The target is a DNA-binding helix-turn-helix protein from Providencia, possibly a single domain of it: MKSNIISGQVGAFLRKSRKEKNMTGKQLAKLIGISQQQISRYEMGITSITLEQLDHFLIVLDKRWIDVINYIEKNTESEKRTENKGSMNKYTSWGDYSTKNIINNC

The starting binder is a nanobody of 120 residues: QVQLQESGGGLVQPGGSLRLSCAASGSISGIFLTGWYRQDPGKGRELVALITSSDRTLYAGSVKGRFTISRDNAKNTVYLEMSSLKPEDTAVYYCNAYVASRGAVAEEFWGQGTQVTVSS

The two are predicted to dock like this:
Amino acid sequence: MKSNIISGQVGAFLRKSRKEKNMTGKQLAKLIGISQQQISRYEMGITSITLEQLDHFLIVLDKRWIDVINYIEKNTESEKRTENKGSMNKYTSWGDYSTKNIINNC
Amino acid sequence: QVQLQESGGGLVQPGGSLRLSCAASGSISGIFLTGWYRQDPGKGRELVALITSSDRTLYAGSVKGRFTISRDNAKNTVYLEMSSLKPEDTAVYYCNAYVASRGAVAEEFWGQGTQVTVSS
């Protein structure tokens, strides 16, 4: 479960990076040397990516390792803020839930 | 809209060296990825080497350590230095470039190819 979360964040970074260059999944697959289906699986975080494979993606997408790390850290912070955000979440965030409810995230 | 012209191919003995050149012209400001592919008759083109706009490189395993890709921005030319050439390196070599496009899918361009033959 926790490994799927990190793979999901890495996959999302790869998809975002590909889209910034307006590249299709088919184009990226050709450059990486794998199938388009495998590209999709990495981007959705369904398949865990090896460090060597990630390095190849980063080279092709002209991204640095620090860009991945920054993305993961920002999304970790965003998830924490989302937990706190939330008038329309009916205050499902712990700090702001006054209407009760409904949800107890513990 | 981007034209790529390869040169430098030819016949060489095993163990020899060649340098391929790919000169880019036209609307080249959007090129963000350039590389070399090669093709045997009846097969698809396979990646040999890539170079990014920030000079990062990627090589196929079969050529790693023997081939070097580089770029000269002043001449808008990408080079493939090939050494320790083997008969299995015989192929037509194609230069390829990807060009950024505003709001549209990145565009791919190819040169006409240059023949490399490694034969004793």

Residues are numbered sequentially along each chain, not by an antibody scheme. All structures and outcomes here are predictions from modelling, and none has been checked by experiment.

The site spans two stretches of the target. One runs from helical E20 and K21 through the N22–T24 loop to helical Q27 and L31. The other includes helical D55, H56 and L58–V60, the D62–R64 loop and W65.

In the starting design, CDR1 places F32 against target K21 and M23, and L33 against target L31. CDR2 rests L50 on target L31, gathers T52, R56 and L58 around target I59, and hydrogen-bonds to the D62–R64 loop. CDR3 follows target N22 to L31, with backbone hydrogen bonds to N22 and Q27. Mutations always refer to the binder, and each variant is built on and compared with the running best, initially this design.

## Variant 1: L33E, T52I, A104G

With L33E in CDR1, T52I in CDR2 and A104G in CDR3, predicted affinity falls sharply. No reliable binding arrangement emerges, so the new contacts are unknown. Glutamate puts a charge where leucine met the target's nonpolar L31, a plausible penalty. However, the residues facing target I59 and N22 change too, so the cause is open.

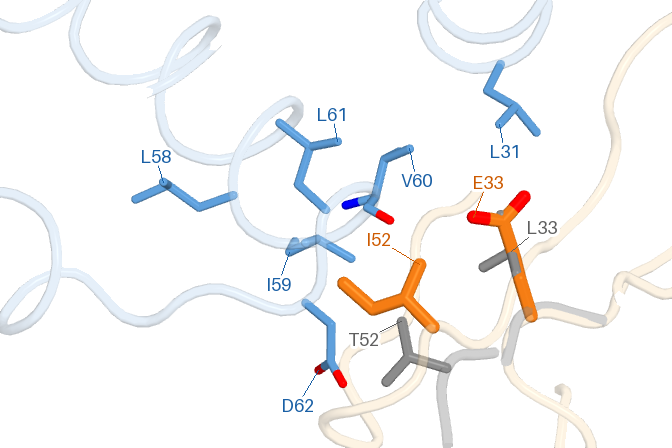
L33E and T52I near target L31, I59 and D62, overlaid on the earlier design's pose, with old side chains gray, new ones orange and target residues blue. Dashes in these pictures mark polar contacts in a single prediction; the text counts only contacts that most of the models share.

## Variant 2: S54T, Y98V

Combining S54T in CDR2 with Y98V in CDR3 gives a design that ranks far lower, again without a trustworthy pose. Binder S54 was hydrogen-bonded to target D62, and Y98 lay against target Q27 and L31. Threonine keeps a hydroxyl, whereas valine gives up much of tyrosine's reach, but their effects cannot be separated.

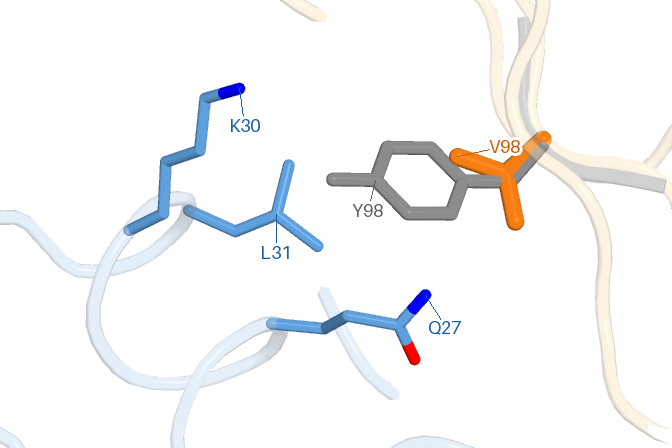
Y98V near target Q27, K30 and L31, overlaid on the earlier design's pose.

## Variant 3: T52N, A100P

T52N in CDR2 and A100P in CDR3 make predicted affinity much higher, and this variant becomes the running best. Where threonine simply rested against target I59, asparagine hydrogen-bonds to its backbone. Binder F32 and the backbone of S53 also gain contact with target D62, although the salt bridge from binder E108 to target K30 is lost.

The asparagine amide may anchor CDR2 at the end of the target helix. Proline only grazes target K21, where alanine had no stable contact, but it could stiffen CDR3. Either mutation may contribute.

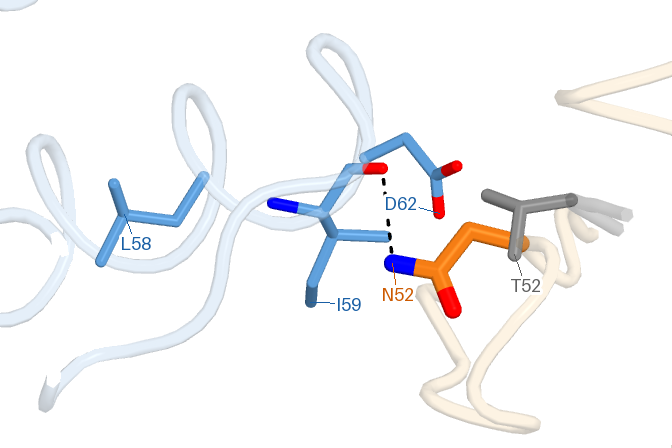
T52N beside target L58, I59 and D62.

## Variant 4: F32T, S53H

After F32T in CDR1 and S53H in CDR2, predicted binding is greatly reduced. The phenylalanine spanned target K21, M23 and D62, while threonine holds no lasting contact. Histidine merely brushes target D62, to which serine hydrogen-bonded through backbone and side chain. Binder Y98 gains target K21 and M23, but it and L50 leave target L31. Lost aromatic surface and lost hydrogen bonding are both likely costs.

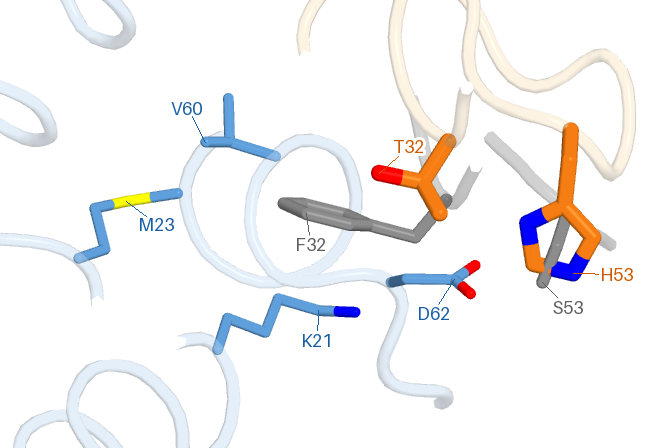
F32T and S53H with target K21, M23, V60 and D62.

## Variant 5: F32R, S53K, Y98R

The set F32R, S53K and Y98R, one in each CDR, is far inferior by the score. The model cannot place this binder with confidence. Positive charge might seem to complement target D62, but the arginines replace rings that covered nonpolar target M23 and L31. Burying charged groups there is probably costly.

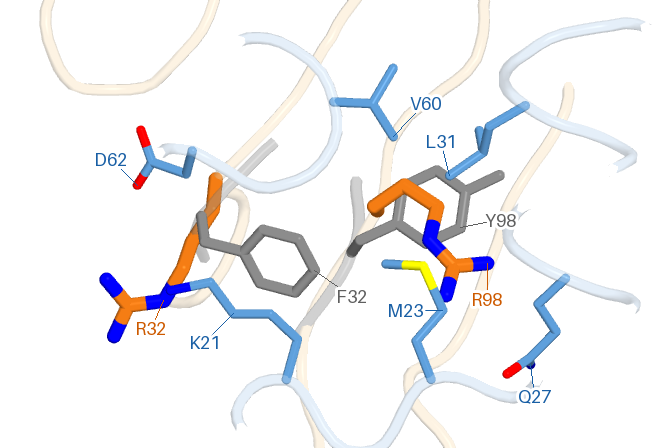
F32R and Y98R with nearby target residues, including K21, M23, L31 and D62.

## Variant 6: L33I, S54D, L58V

With L33I in CDR1 and S54D and L58V in CDR2, predicted affinity is lower. Isoleucine keeps target L31 but trades V60 for I59, and valine retains leucine's contacts with target H56 and I59. Aspartate forms a salt bridge with target R64, yet sits near the equally negative D62, which serine only skimmed.

The binder also loses the S53 backbone bond to target D62 and the R56 salt bridge to target D55. Charge repulsion may unsettle CDR2, outweighing new contacts such as binder Y37 with target K30.

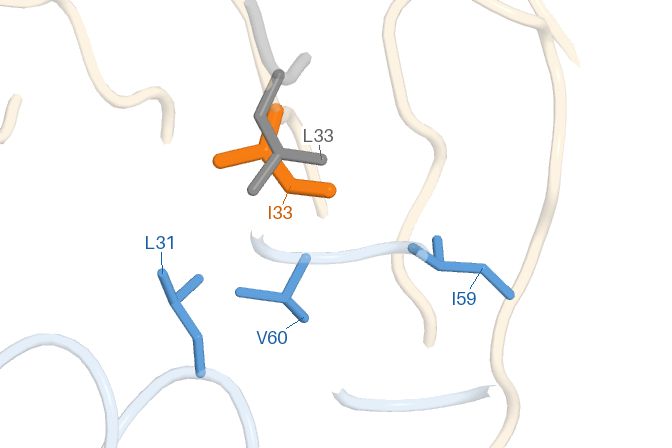
L33I beside target L31, I59 and V60.

## Variant 7: Y98M

Y98M alone, in CDR3, raises predicted affinity and is carried into the running best. Tyrosine lay against target L31, whereas methionine meets target M23. A flexible, nonpolar side chain may fit this hydrophobic patch more comfortably than a rigid ring. The earlier valine and arginine variants suggest that length and lack of charge could matter, though both carried other mutations.

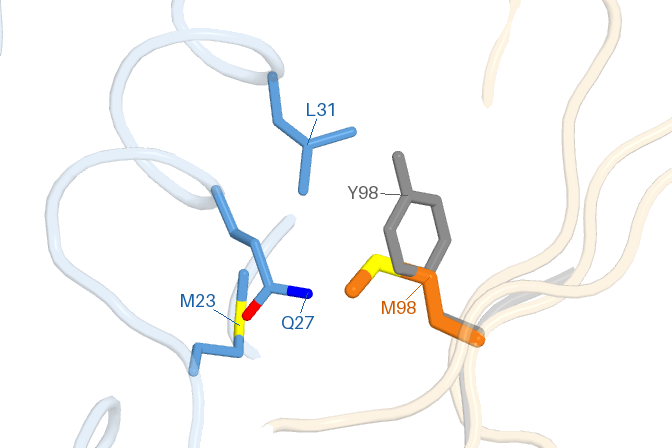
Y98M with target M23, Q27 and L31.

## Variant 8: L33W

The single CDR1 mutation L33W ranks much lower. Leucine contacted target L31 and V60, but tryptophan keeps only L31. Binder L50 loses target L31, P100 loses target K21, and the S53 backbone releases target D62. Polar contacts gained elsewhere, including the bridge from binder E108 to target K30, do not compensate. The indole appears too bulky for this space, disturbing its neighbors.

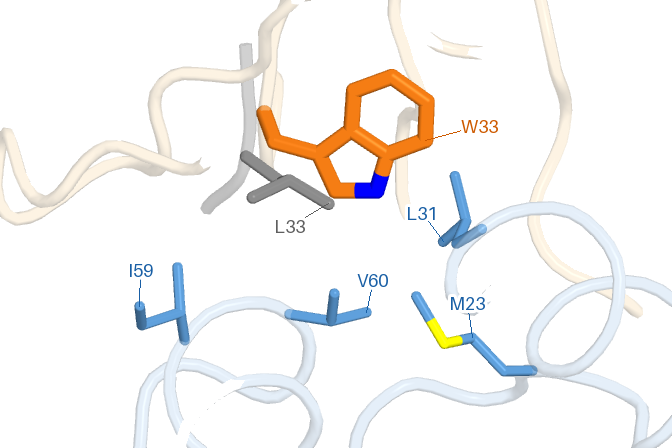
L33W among target M23, L31, I59 and V60.

## Variant 9: L58M, V105N

L58M in CDR2 and V105N in CDR3 leave predicted binding essentially unchanged, so neither is kept. Methionine preserves leucine's contacts with target H56 and I59 and adds V60. Asparagine sits against target T24, as valine did. Both positions seem tolerant, unless opposing effects cancel, and an extra contact does not guarantee a gain.

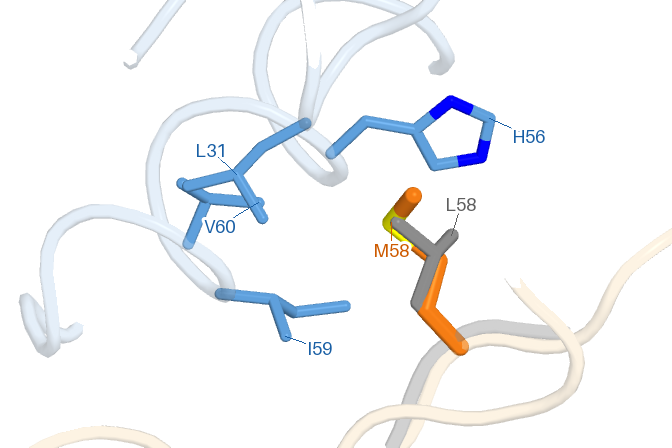
L58M with target L31, H56, I59 and V60.

## Variant 10: N52G, T57I, S101K

When N52G and T57I in CDR2 join S101K in CDR3, predicted affinity drops steeply. Glycine loses asparagine's hydrogen bond to the target I59 backbone and its contact with target D62. Binder L50 also leaves target L31. Position 57 still only grazes target I59, and position 101 keeps its backbone bond to target N22, making the missing amide the leading suspect.

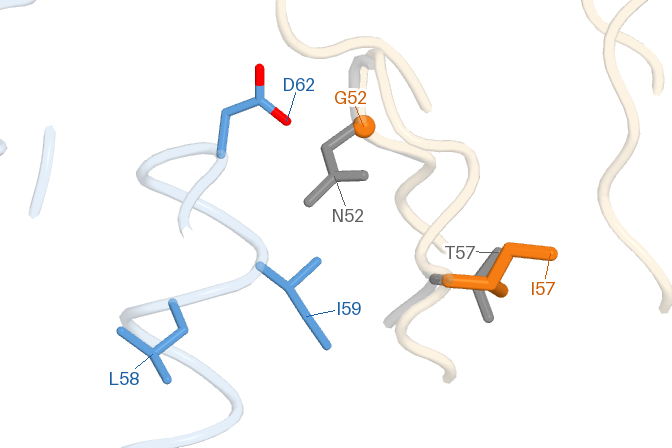
N52G and T57I near target L58, I59 and D62.

## Variant 11: N52T, A104S

Pairing N52T in CDR2 with A104S in CDR3 gives a much lower predicted affinity. The restored threonine leans on target I59 without bonding to its backbone. Binder F32 and the S53 backbone lose target D62, although S54 regains its bond there. Position 104 stays in faint contact with target N22. This largely reverses the contact changes of variant 3, pointing toward position 52.

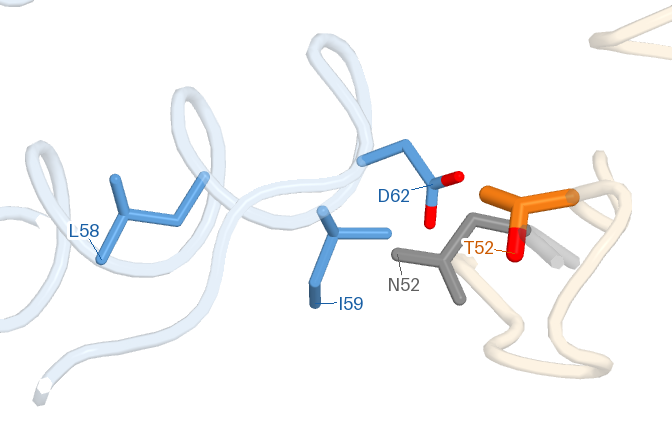
N52T beside target L58, I59 and D62.

## Variant 12: I31L, N52T, R102S

I31L in CDR1, N52T in CDR2 and R102S in CDR3 together rank far below the running best. Binder position 31 has no stable contact before or after, and R102 gives up only a glancing touch on target N22. Threonine again lacks the bond to the target I59 backbone, and binder F32 and S53 again lose contacts with target D62. This repetition strengthens the case for asparagine, without isolating it.

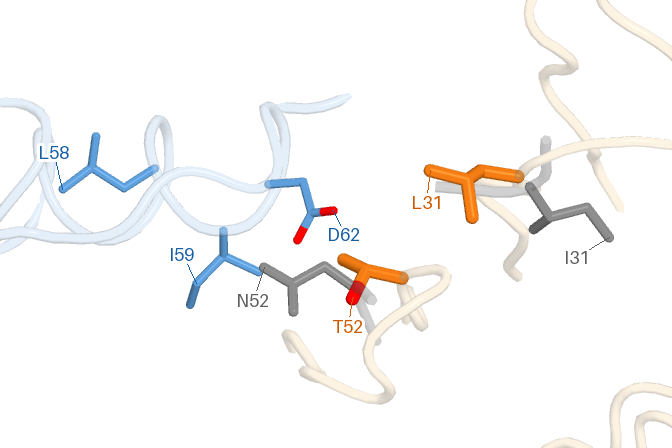
N52T and I31L, shown with target L58, I59 and D62.

## Variant 13: R56Q

With R56Q as the only change, in CDR2, predicted binding is strongly reduced. Arginine formed a salt bridge with target D55 while lying along target I59. The pose now shifts, and glutamine meets target I103, outside the original site. Being shorter and neutral, glutamine cannot make that salt bridge, which suggests that arginine helps fix the binder's orientation.

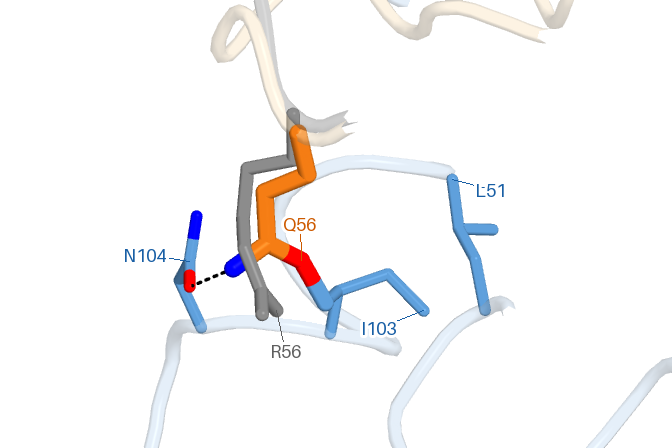
R56Q with target L51, I103 and N104, with the earlier binder overlaid on the variant's pose.

## Variant 14: N52Y, S53N, T57Y

Three CDR2 mutations, N52Y, S53N and T57Y, prove far inferior by the score, and the pose is too uncertain to interpret. They replace the residues that hydrogen-bond to target I59 and D62, along with one at the edge of the interface. Larger side chains may crowd this close approach, but no single mutation can be blamed.

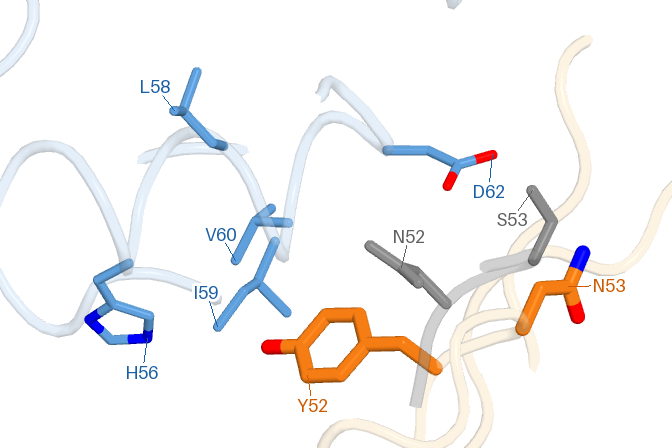
N52Y and S53N with nearby target residues, including H56, I59 and D62.

## Variant 15: S53T, S54Y, V105E

With S53T and S54Y in CDR2 and V105E in CDR3, predicted affinity rises, giving a new running best. Threonine keeps serine's hydrogen bonding to target D62 and adds close packing. Tyrosine covers target D62 and R64, where serine hardly reached D62. Glutamate contacts target Q27 in place of valine's T24, and the backbone of binder G103 gains a bond to target N22.

The likely benefit is more covered surface with the polar contacts intact, though the three mutations share the credit.

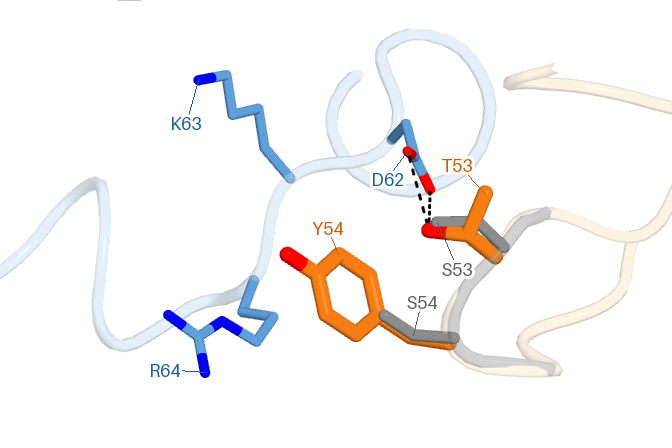
S54Y and S53T beside target D62, K63 and R64.

## Variant 16: F32Y, L33F, Y54L

F32Y and L33F in CDR1, with Y54L in CDR2, bring a large fall in predicted affinity. Tyrosine keeps target K21 but loses M23 and D62. Phenylalanine, like tryptophan earlier, keeps target L31 but loses V60. Leucine still covers target D62 and R64 and adds K63, while binder P100 and G103 lose target K21 and N22. Extra bulk in CDR1 is a plausible cause.

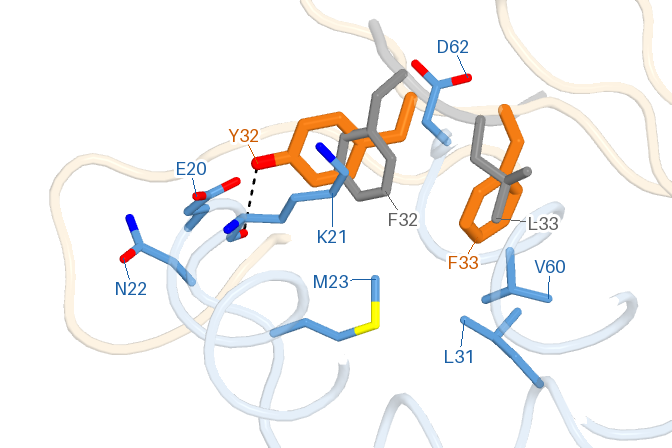
F32Y and L33F with target residues including K21, M23, L31, V60 and D62.

## The final design

Variant 15 is the best overall. It carries T52N, S53T, S54Y, Y98M, A100P and V105E, ranks far higher than the start, and has a confidently modelled interface.

Its sequence is: QVQLQESGGGLVQPGGSLRLSCAASGSISGIFLTGWYRQDPGKGRELVALINTYDRTLYAGSVKGRFTISRDNAKNTVYLEMSSLKPEDTAVYYCNAMVPSRGAEAEEFWGQGTQVTVSS

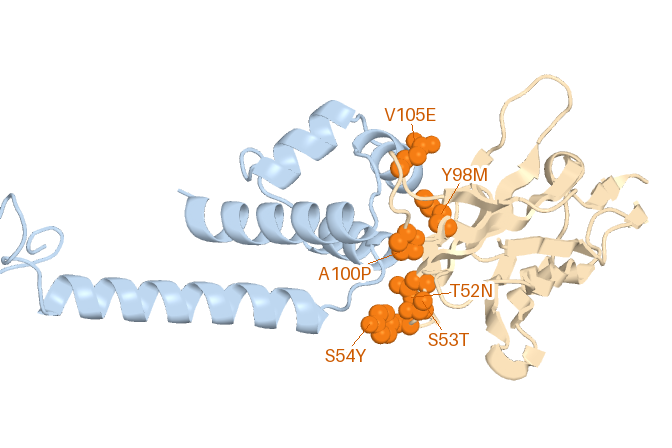
The final complex, with the target pale blue, the binder pale orange and side chains that differ from the start as orange spheres.

## What this target wants

The predictions favor a snug nonpolar core, with binder F32 over target K21 and M23, and binder L33 and L50 against target L31. Methionine is preferred to tyrosine at binder position 98, although it is not among the final model's listed contacts.

In CDR2, they favor asparagine at 52 for the target I59 backbone, a small hydroxyl side chain at 53 for target D62, and arginine at 56 for target D55. Tyrosine suits 54, over target D62 and R64, and leucine or methionine suits 58. CDR3 holds target N22 and Q27 mainly through its backbone, with P100 at target K21 and some freedom at 105.

The predictions argue most directly against tryptophan at binder position 33 and glutamine at 56. Combined mutations also warn against replacing F32 or N52, putting charge in the core, and placing an acid beside target D62.